The target was a BolA family transcriptional regulator from Alphaproteobacteria: MSLKKKIQEKLEKIFTPVSCEVQDLSSLHKGHTGYSPKGETHFKVILVSSFFSGKNRVERHQMVHKALAEEIKEIHAMEFVLRSPEEHVV

The starting binder was a nanobody of 115 residues: EVQLVESGGGLVQAGESLRLSCAASGSIANFLILGWYRQPPGKQREGVAAILIGDILAYAESVKGRFAISKANAKNTVYLQMNSLRPEDTAVYYCKVLKETTEYWGQGTQVTVSS

Predicted starting complex, target first:
């Protein structure tokens, strides 16, 4: 099971999100210096969960970092967009 | 290998309180989440309240200030105190324990709030 899929499943289980998107951005660097043959070095996570309601940005980041503590050790770069459903108005 | 049994549900009038209990057959230490979820009639299951790793408490906006989640590790039990109940709180309530990669769910307890 890919690291992308592990992250997505774990976030879905922990945060029961309205929306969860995990983007593996490593493929945008294929063939460049520093590209890992294993891939999965750069990720962007967009997560909308009611469990972020009333939490500031630092708190939300800490919640996700604690949840992904083991996975983060294997990732060079992660970007997080963490919102409550109240904030995520189209 | 963890079995969860919810209790404390029932039929109540709007404005009343209920306390839900979730008894686990094994330890609830070293969890990623201990949580209460609900499925209203004809709707998707939604998160209500959770204790996350690091003992961080999280609540859905619709229940904030009315519901309180707690746990007693010595009893392997998770609680949901539900105050000021509304008809919109009517649902089957489930507890969940997420340990490592494994989700454990209870069978659910019905809460019905009449106006």
């Amino acid at each position: 099971m890919s690291l992308k899929k592990k992250i997505q499943e774990k976030l879905e289980k922990i945060f029961t999100p309205v929306s969860c998107e995990v983007q593996d951005l490593s493929s945008l660097h294929k063939g460049h210096t520093g590209y890992s043959p294993k891939g999965e070095t750069h990720f962007k996570v967009i997560l909308v969960s009611s469990f972020f309601s009333g939490k500031n940005r630092v708190e939300r980041h800490q919640m996700v970092h604690k949840a992904l503590a083991e996975e983060i050790k294997e990732i060079h770069a992660m970007e997080f967009v963490l919102r409550s459903p109240e904030e995520h108005v189209v | 290998e963890v079995q969860l049994v919810e209790s404390g549900g029932g039929l109540v009038q709007a404005g009343e309180s209920l306390r839900l209990s979730c008894a686990a057959s094994g330890s609830i230490a070293n969890f990623l989440i201990l949580g209460w979820y609900r499925q209203p009639p004809g709707k998707q299951r939604e998160g209500v309240a959770a204790i996350l790793i690091g003992d961080i408490l999280a609540y859905a906006e619709s229940v904030k200030g009315r519901f309180a989640i707690s746990k007693a590790n010595a009893k392997n039990t998770v609680y949901l105190q539900m105050n000021s109940l509304r008809p919109e709180d009517t649902a089957v309530y489930y507890c969940k324990v997420l340990k490592e990669t494994t989700e454990y769910w209870g069978q659910g307890t019905q809460v019905t709030v009449s106006s």

The site had two main parts. On one side, target K13 and I14 met the binder's CDR1 and CDR3 loops. On the other, target F51, K55, M63 and K66 met CDR2, while Y37 of the binder's framework lay against target T16 and F51. Numbering ran sequentially along each chain, following no antibody scheme.

All structures and effects described here were computed, and none was measured by experiment. Each candidate was made from the running best, initially the starting design, and compared with it.

## Candidate 1: K96D

Binder K96, in CDR3, hydrogen-bonded to the backbone of target K13. Modeling suggested that, upon K96D, the binder lost much of its affinity. No reliable pose emerged, plausibly because aspartate is shorter and cannot donate that hydrogen bond.

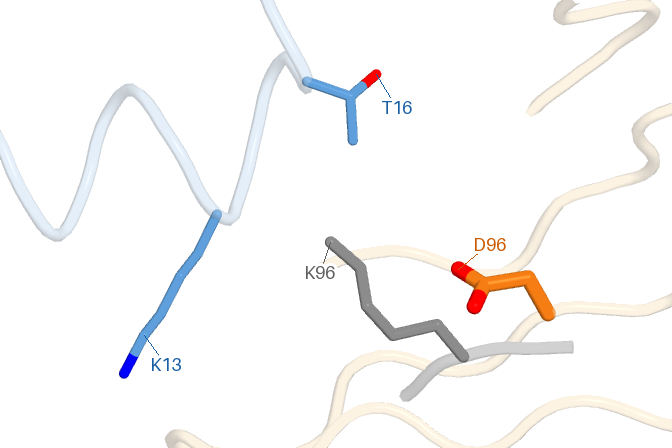
K96D beside target K13 and T16, with the old side chain gray, the new one orange and target residues blue. These views use one predicted model apiece and draw its polar contacts as dashes; some don't hold up in repeat predictions, and the text doesn't count them.

## Candidate 2: E103W

Binder E103, also in CDR3, rested against target K13. With E103W applied, binding was expected to weaken sharply. The complex could not be modeled with confidence. Removing a negative charge beside a lysine may have been costly.

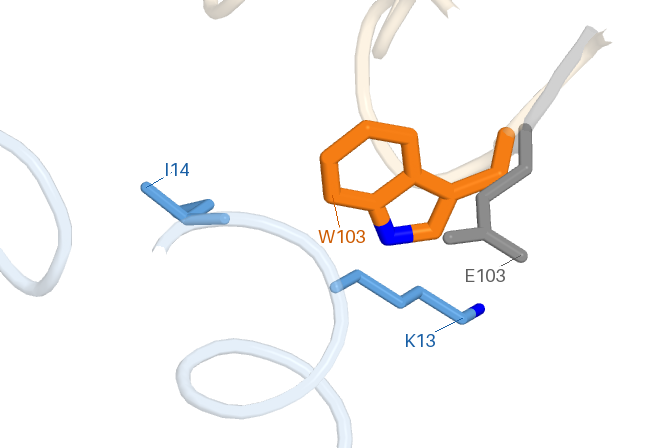
E103W, overlaid on the earlier design's pose, with target K13 and I14.

## Candidate 3: N30G

Binder N30, in CDR1, had no lasting contact with the target. Introduced into the running best, N30G produced essentially no change in predicted binding and was not kept. Glycine made no lasting contact either, which probably explained the indifference.

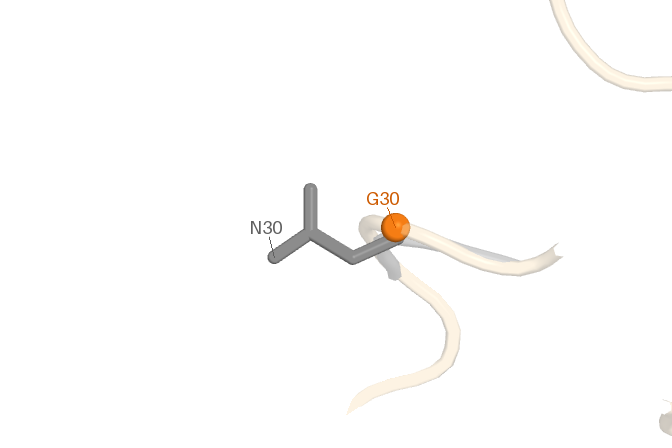
N30G, with no target residue near enough to draw.

## Candidate 4: L98I

Binder L98, in CDR3, lay against target K13 and I14. Modeling suggested that L98I cost the binder affinity. Its placement became uncertain. Since isoleucine is similarly hydrophobic but branches nearer the backbone, shape seemed to matter here.

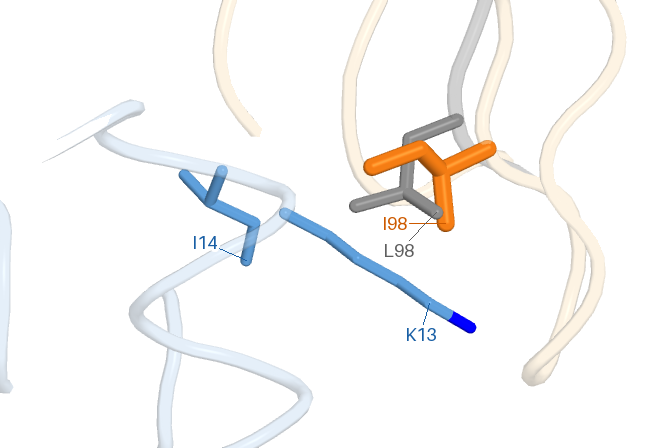
L98I beside target K13 and I14.

## Candidate 5: E103N

E103N put a small neutral amide in place of the binder glutamate touching target K13. Binding was expected to weaken greatly, and no dependable pose was found. Both asparagine and tryptophan had now fared poorly, pointing to the lost charge more than to size.

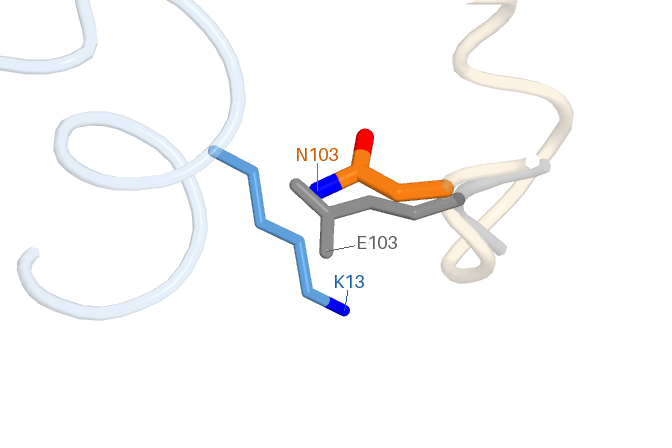
E103N beside target K13.

## Candidate 6: A50F

Binder A50, in CDR2, sat against the ring of target F51. In the running best, A50F produced a large predicted loss in binding. The binder had no well-defined position, perhaps because a space suited to a methyl group could not hold a ring.

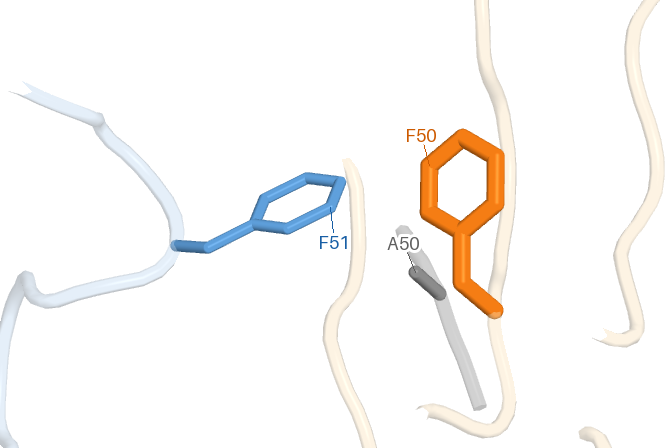
A50F beside target F51.

## Candidate 7: Y59I, K96Y and L98K

In the binder, Y59 of CDR2 grazed target S50 and S53, K96 bonded to the target K13 backbone, and L98 touched target K13 and I14. Modeling suggested that the three substitutions together lowered affinity steeply. No trustworthy pose remained. Disruption of the CDR3 contacts was a likely cause, though no single substitution could be blamed.

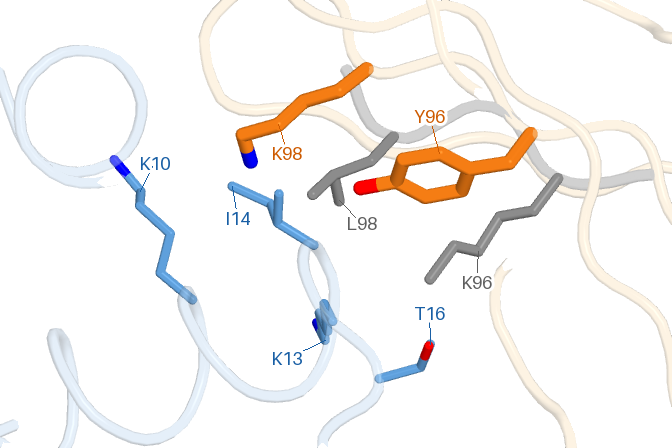
L98K and K96Y with target K10, K13, I14 and T16.

## Candidate 8: A50Y, A58F and Y59W

In binder CDR2, A50 and A58 both touched target F51, while Y59 brushed target S50 and S53. With all three enlarged, binding was expected to weaken. The pose was unresolved. Crowding around F51 was plausible, but did not explain why the loss was smaller than for A50F alone.

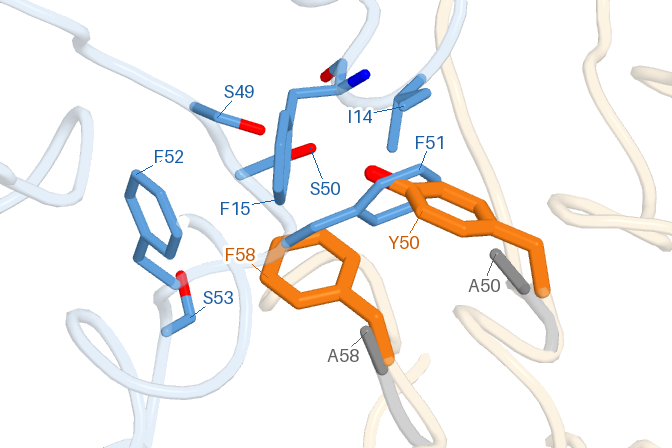
A58F and A50Y, overlaid on the earlier design's pose, with target residues including I14, S50, F51 and S53.

## Candidate 9: L98N

L98N placed a polar amide where the binder's leucine met target K13 and I14. It produced a large loss in computed binding, with no reliable arrangement of the complex. The drop exceeded that for isoleucine, suggesting that nonpolar character mattered as well as shape.

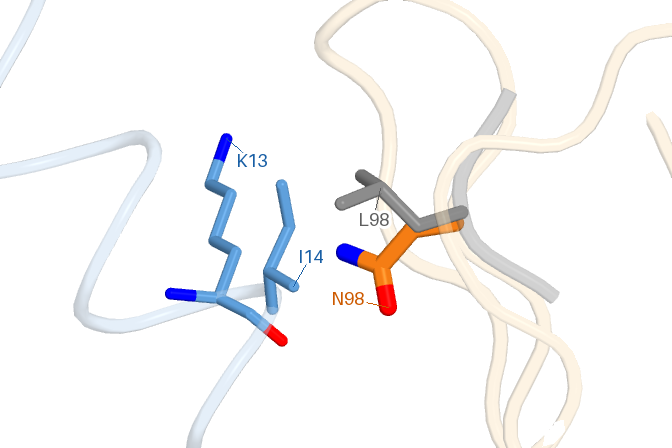
L98N beside target K13 and I14.

## Candidate 10: T101W

Binder T101, in CDR3, made a backbone hydrogen bond to target K13. Modeling suggested that, upon T101W, the binder gained affinity, and this candidate became the running best.

Tryptophan kept the backbone bond and spread across target K10, K13 and I14. Its broad ring probably helped by covering the isoleucine and the hydrocarbon stems of the lysines, which are charged only at their tips. Elsewhere, binder K96 gained a hydrogen bond to target T16, while binder L32 and L52 lost contact with target I14 and M63, respectively.

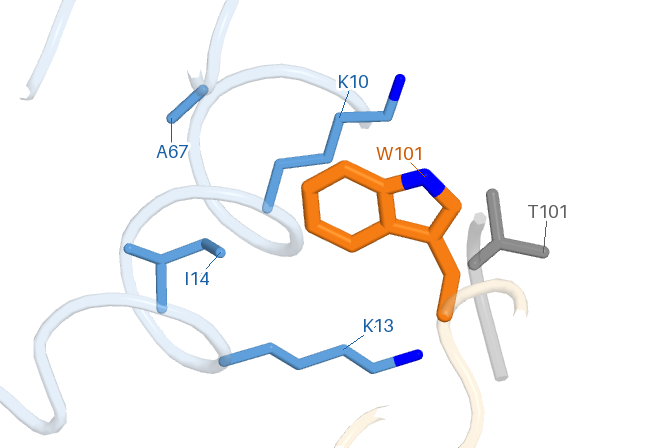
T101W with target K10, K13, I14 and A67.

## Candidate 11: A58G, K96L and W101V

Binder A58 touched target F51, K96 hydrogen-bonded to target K13 and T16, and W101 covered target K10, K13 and I14. With these substitutions applied, binding was expected to weaken severely. The binder could not be placed reliably. Each substitution removed nonpolar surface or a hydrogen-bond donor, so any of them could have contributed.

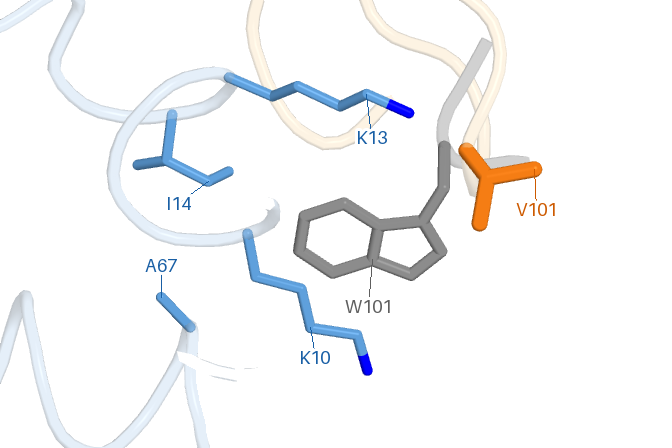
W101V, overlaid on the earlier design's pose, with target K10, K13, I14 and A67.

## Candidate 12: G54F

Binder G54, in CDR2, only skimmed target K66. Introduced into the running best, G54F produced a large predicted loss in binding. Phenylalanine did settle against K66, so the contacts left the loss unexplained.

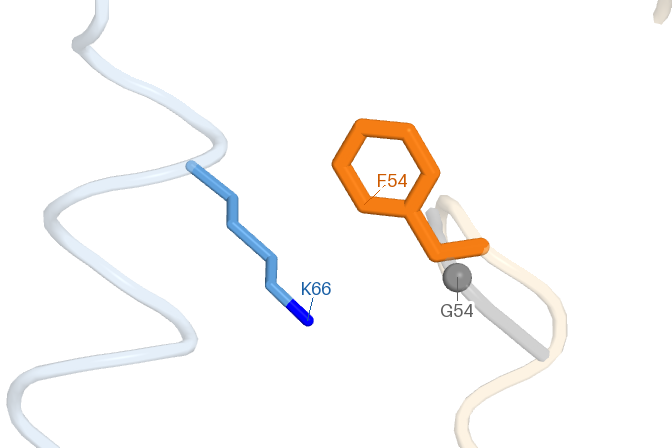
G54F beside target K66.

## Candidate 13: A50V, L57Q and Y59N

In binder CDR2, A50 touched target F51, L57 made a backbone hydrogen bond to target K55, and Y59 grazed target S50 and S53. Modeling suggested that the combination cost much of the affinity.

V50 still touched F51, Q57 kept the backbone bond, and N59 brushed only S50. Binder L52 regained target M63, but binder Y37 lost target F51 and binder K96 lost its bond to target T16. Valine may have nudged F51 away from Y37, although its effect was not isolated.

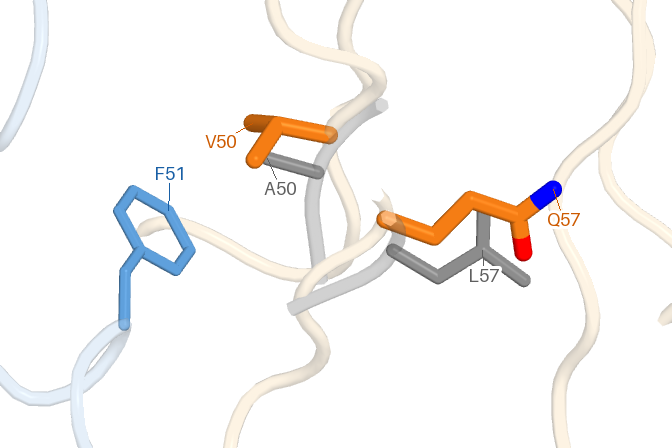
A50V and L57Q with target F51.

## Candidate 14: L98N

Binder L98 still lay against target K13 and I14, now alongside W101. With L98N applied in this setting, binding was expected to weaken sharply. Again no convincing pose emerged, suggesting that the tryptophan could not make up for the leucine.

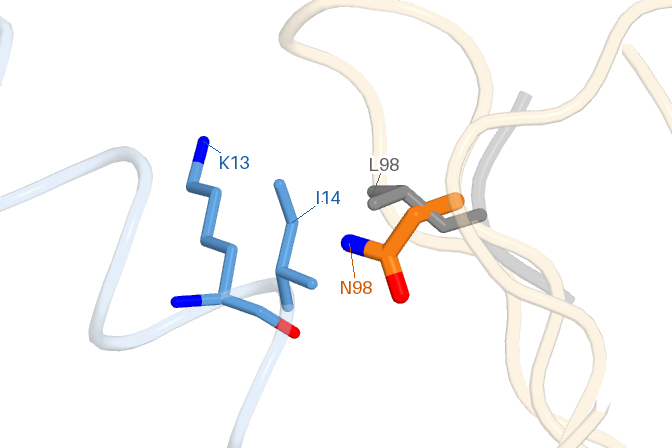
L98N with target K13 and I14.

## Candidate 15: I33L, G54E and K99R

Binder I33, in CDR1, touched target I14, G54 skimmed target K66, and K99, in CDR3, had no stable contact. Together, the substitutions produced a predicted gain in binding, and all three joined the running best.

L33 stayed on I14, R99 remained uninvolved, and E54 lay against K66 and formed a salt bridge with it. Binder W101 also reached target A67, while binder K96 lost its bond to target T16. Charge pairing offered a plausible reason for the gain, and for the contrast with G54F, but no substitution could be credited alone.

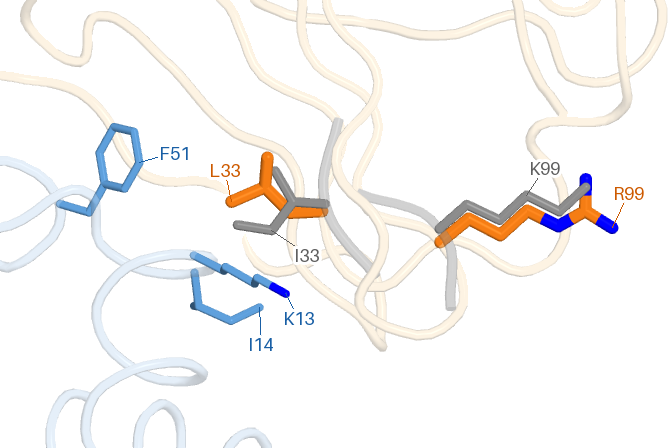
I33L and K99R with target K13, I14 and F51.

## Candidate 16: I53F

Binder I53, in CDR2, touched only target K66. Modeling suggested that, upon I53F, the binder gained affinity, and the substitution was carried forward.

Phenylalanine reached target I14, M63, K66 and A67, apparently filling a largely nonpolar patch between helices. Binder E54 and I56 both lost contact with K66, salt bridge included, so the broader packing seemed to outweigh that charge pair.

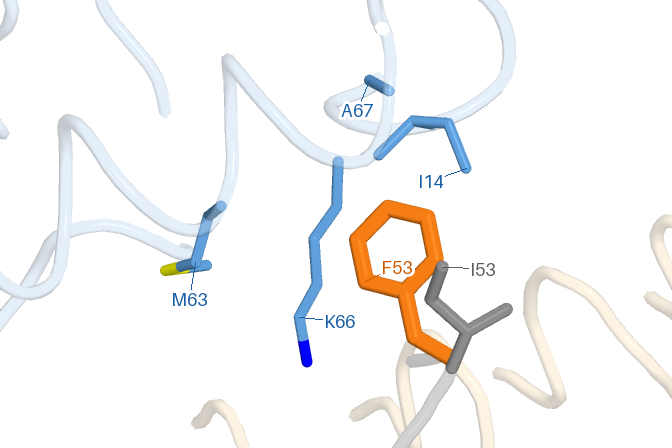
I53F with target I14, M63, K66 and A67.

## Candidate 17: E103W

Binder E103 still rested against target K13. Introduced into this running best, E103W produced a large predicted loss in binding. Tryptophan also touched K13, so contact alone did not explain the result. As with the earlier substitutions here, lost electrostatic attraction was a reasonable inference.

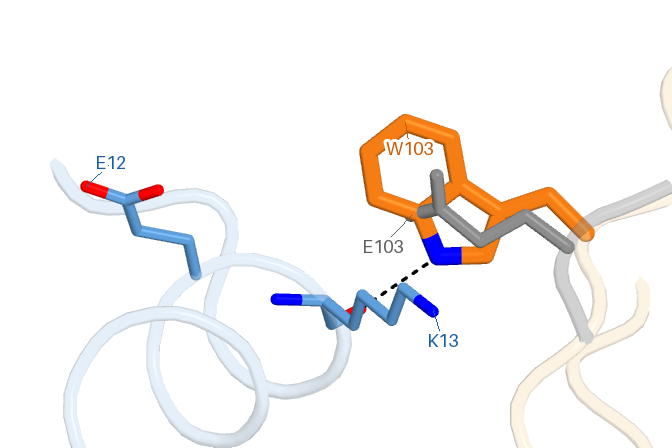
E103W beside target E12 and K13.

## The overall best

Candidate 16 was the overall best, carrying I33L, I53F, G54E, K99R and W101 in place of the original T101. Its interface was modeled with confidence, and its predicted binding was far better than that of the starting design.

Its sequence was: EVQLVESGGGLVQAGESLRLSCAASGSIANFLLLGWYRQPPGKQREGVAAILFEDILAYAESVKGRFAISKANAKNTVYLQMNSLRPEDTAVYYCKVLREWTEYWGQGTQVTVSS

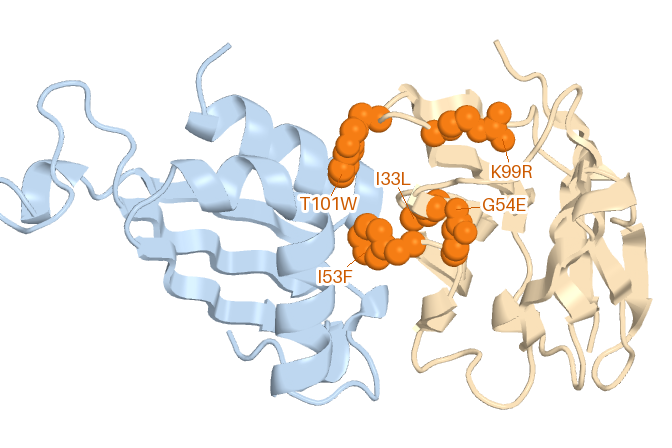
The whole final complex, with the target pale blue, the binder pale orange and side chains that differ from the start as orange spheres.

The predictions favored aromatic side chains at two binder positions: tryptophan at 101, over target K10, K13, I14 and A67, and phenylalanine at 53, against target I14, M63, K66 and A67. Around target K13 and I14, they favored keeping the binder's hydrogen-bonding K96, nonpolar L98 and acidic E103. Binder L33 and E54 were supported only as part of a combination.

Around target F51, the predictions favored retaining binder Y37 and the small A50 and A58, with direct evidence only for A50. They argued against aromatic bulk at binder positions 50 and 54, a polar or differently branched side chain at 98, an acid at 96, and removal of the negative charge at 103.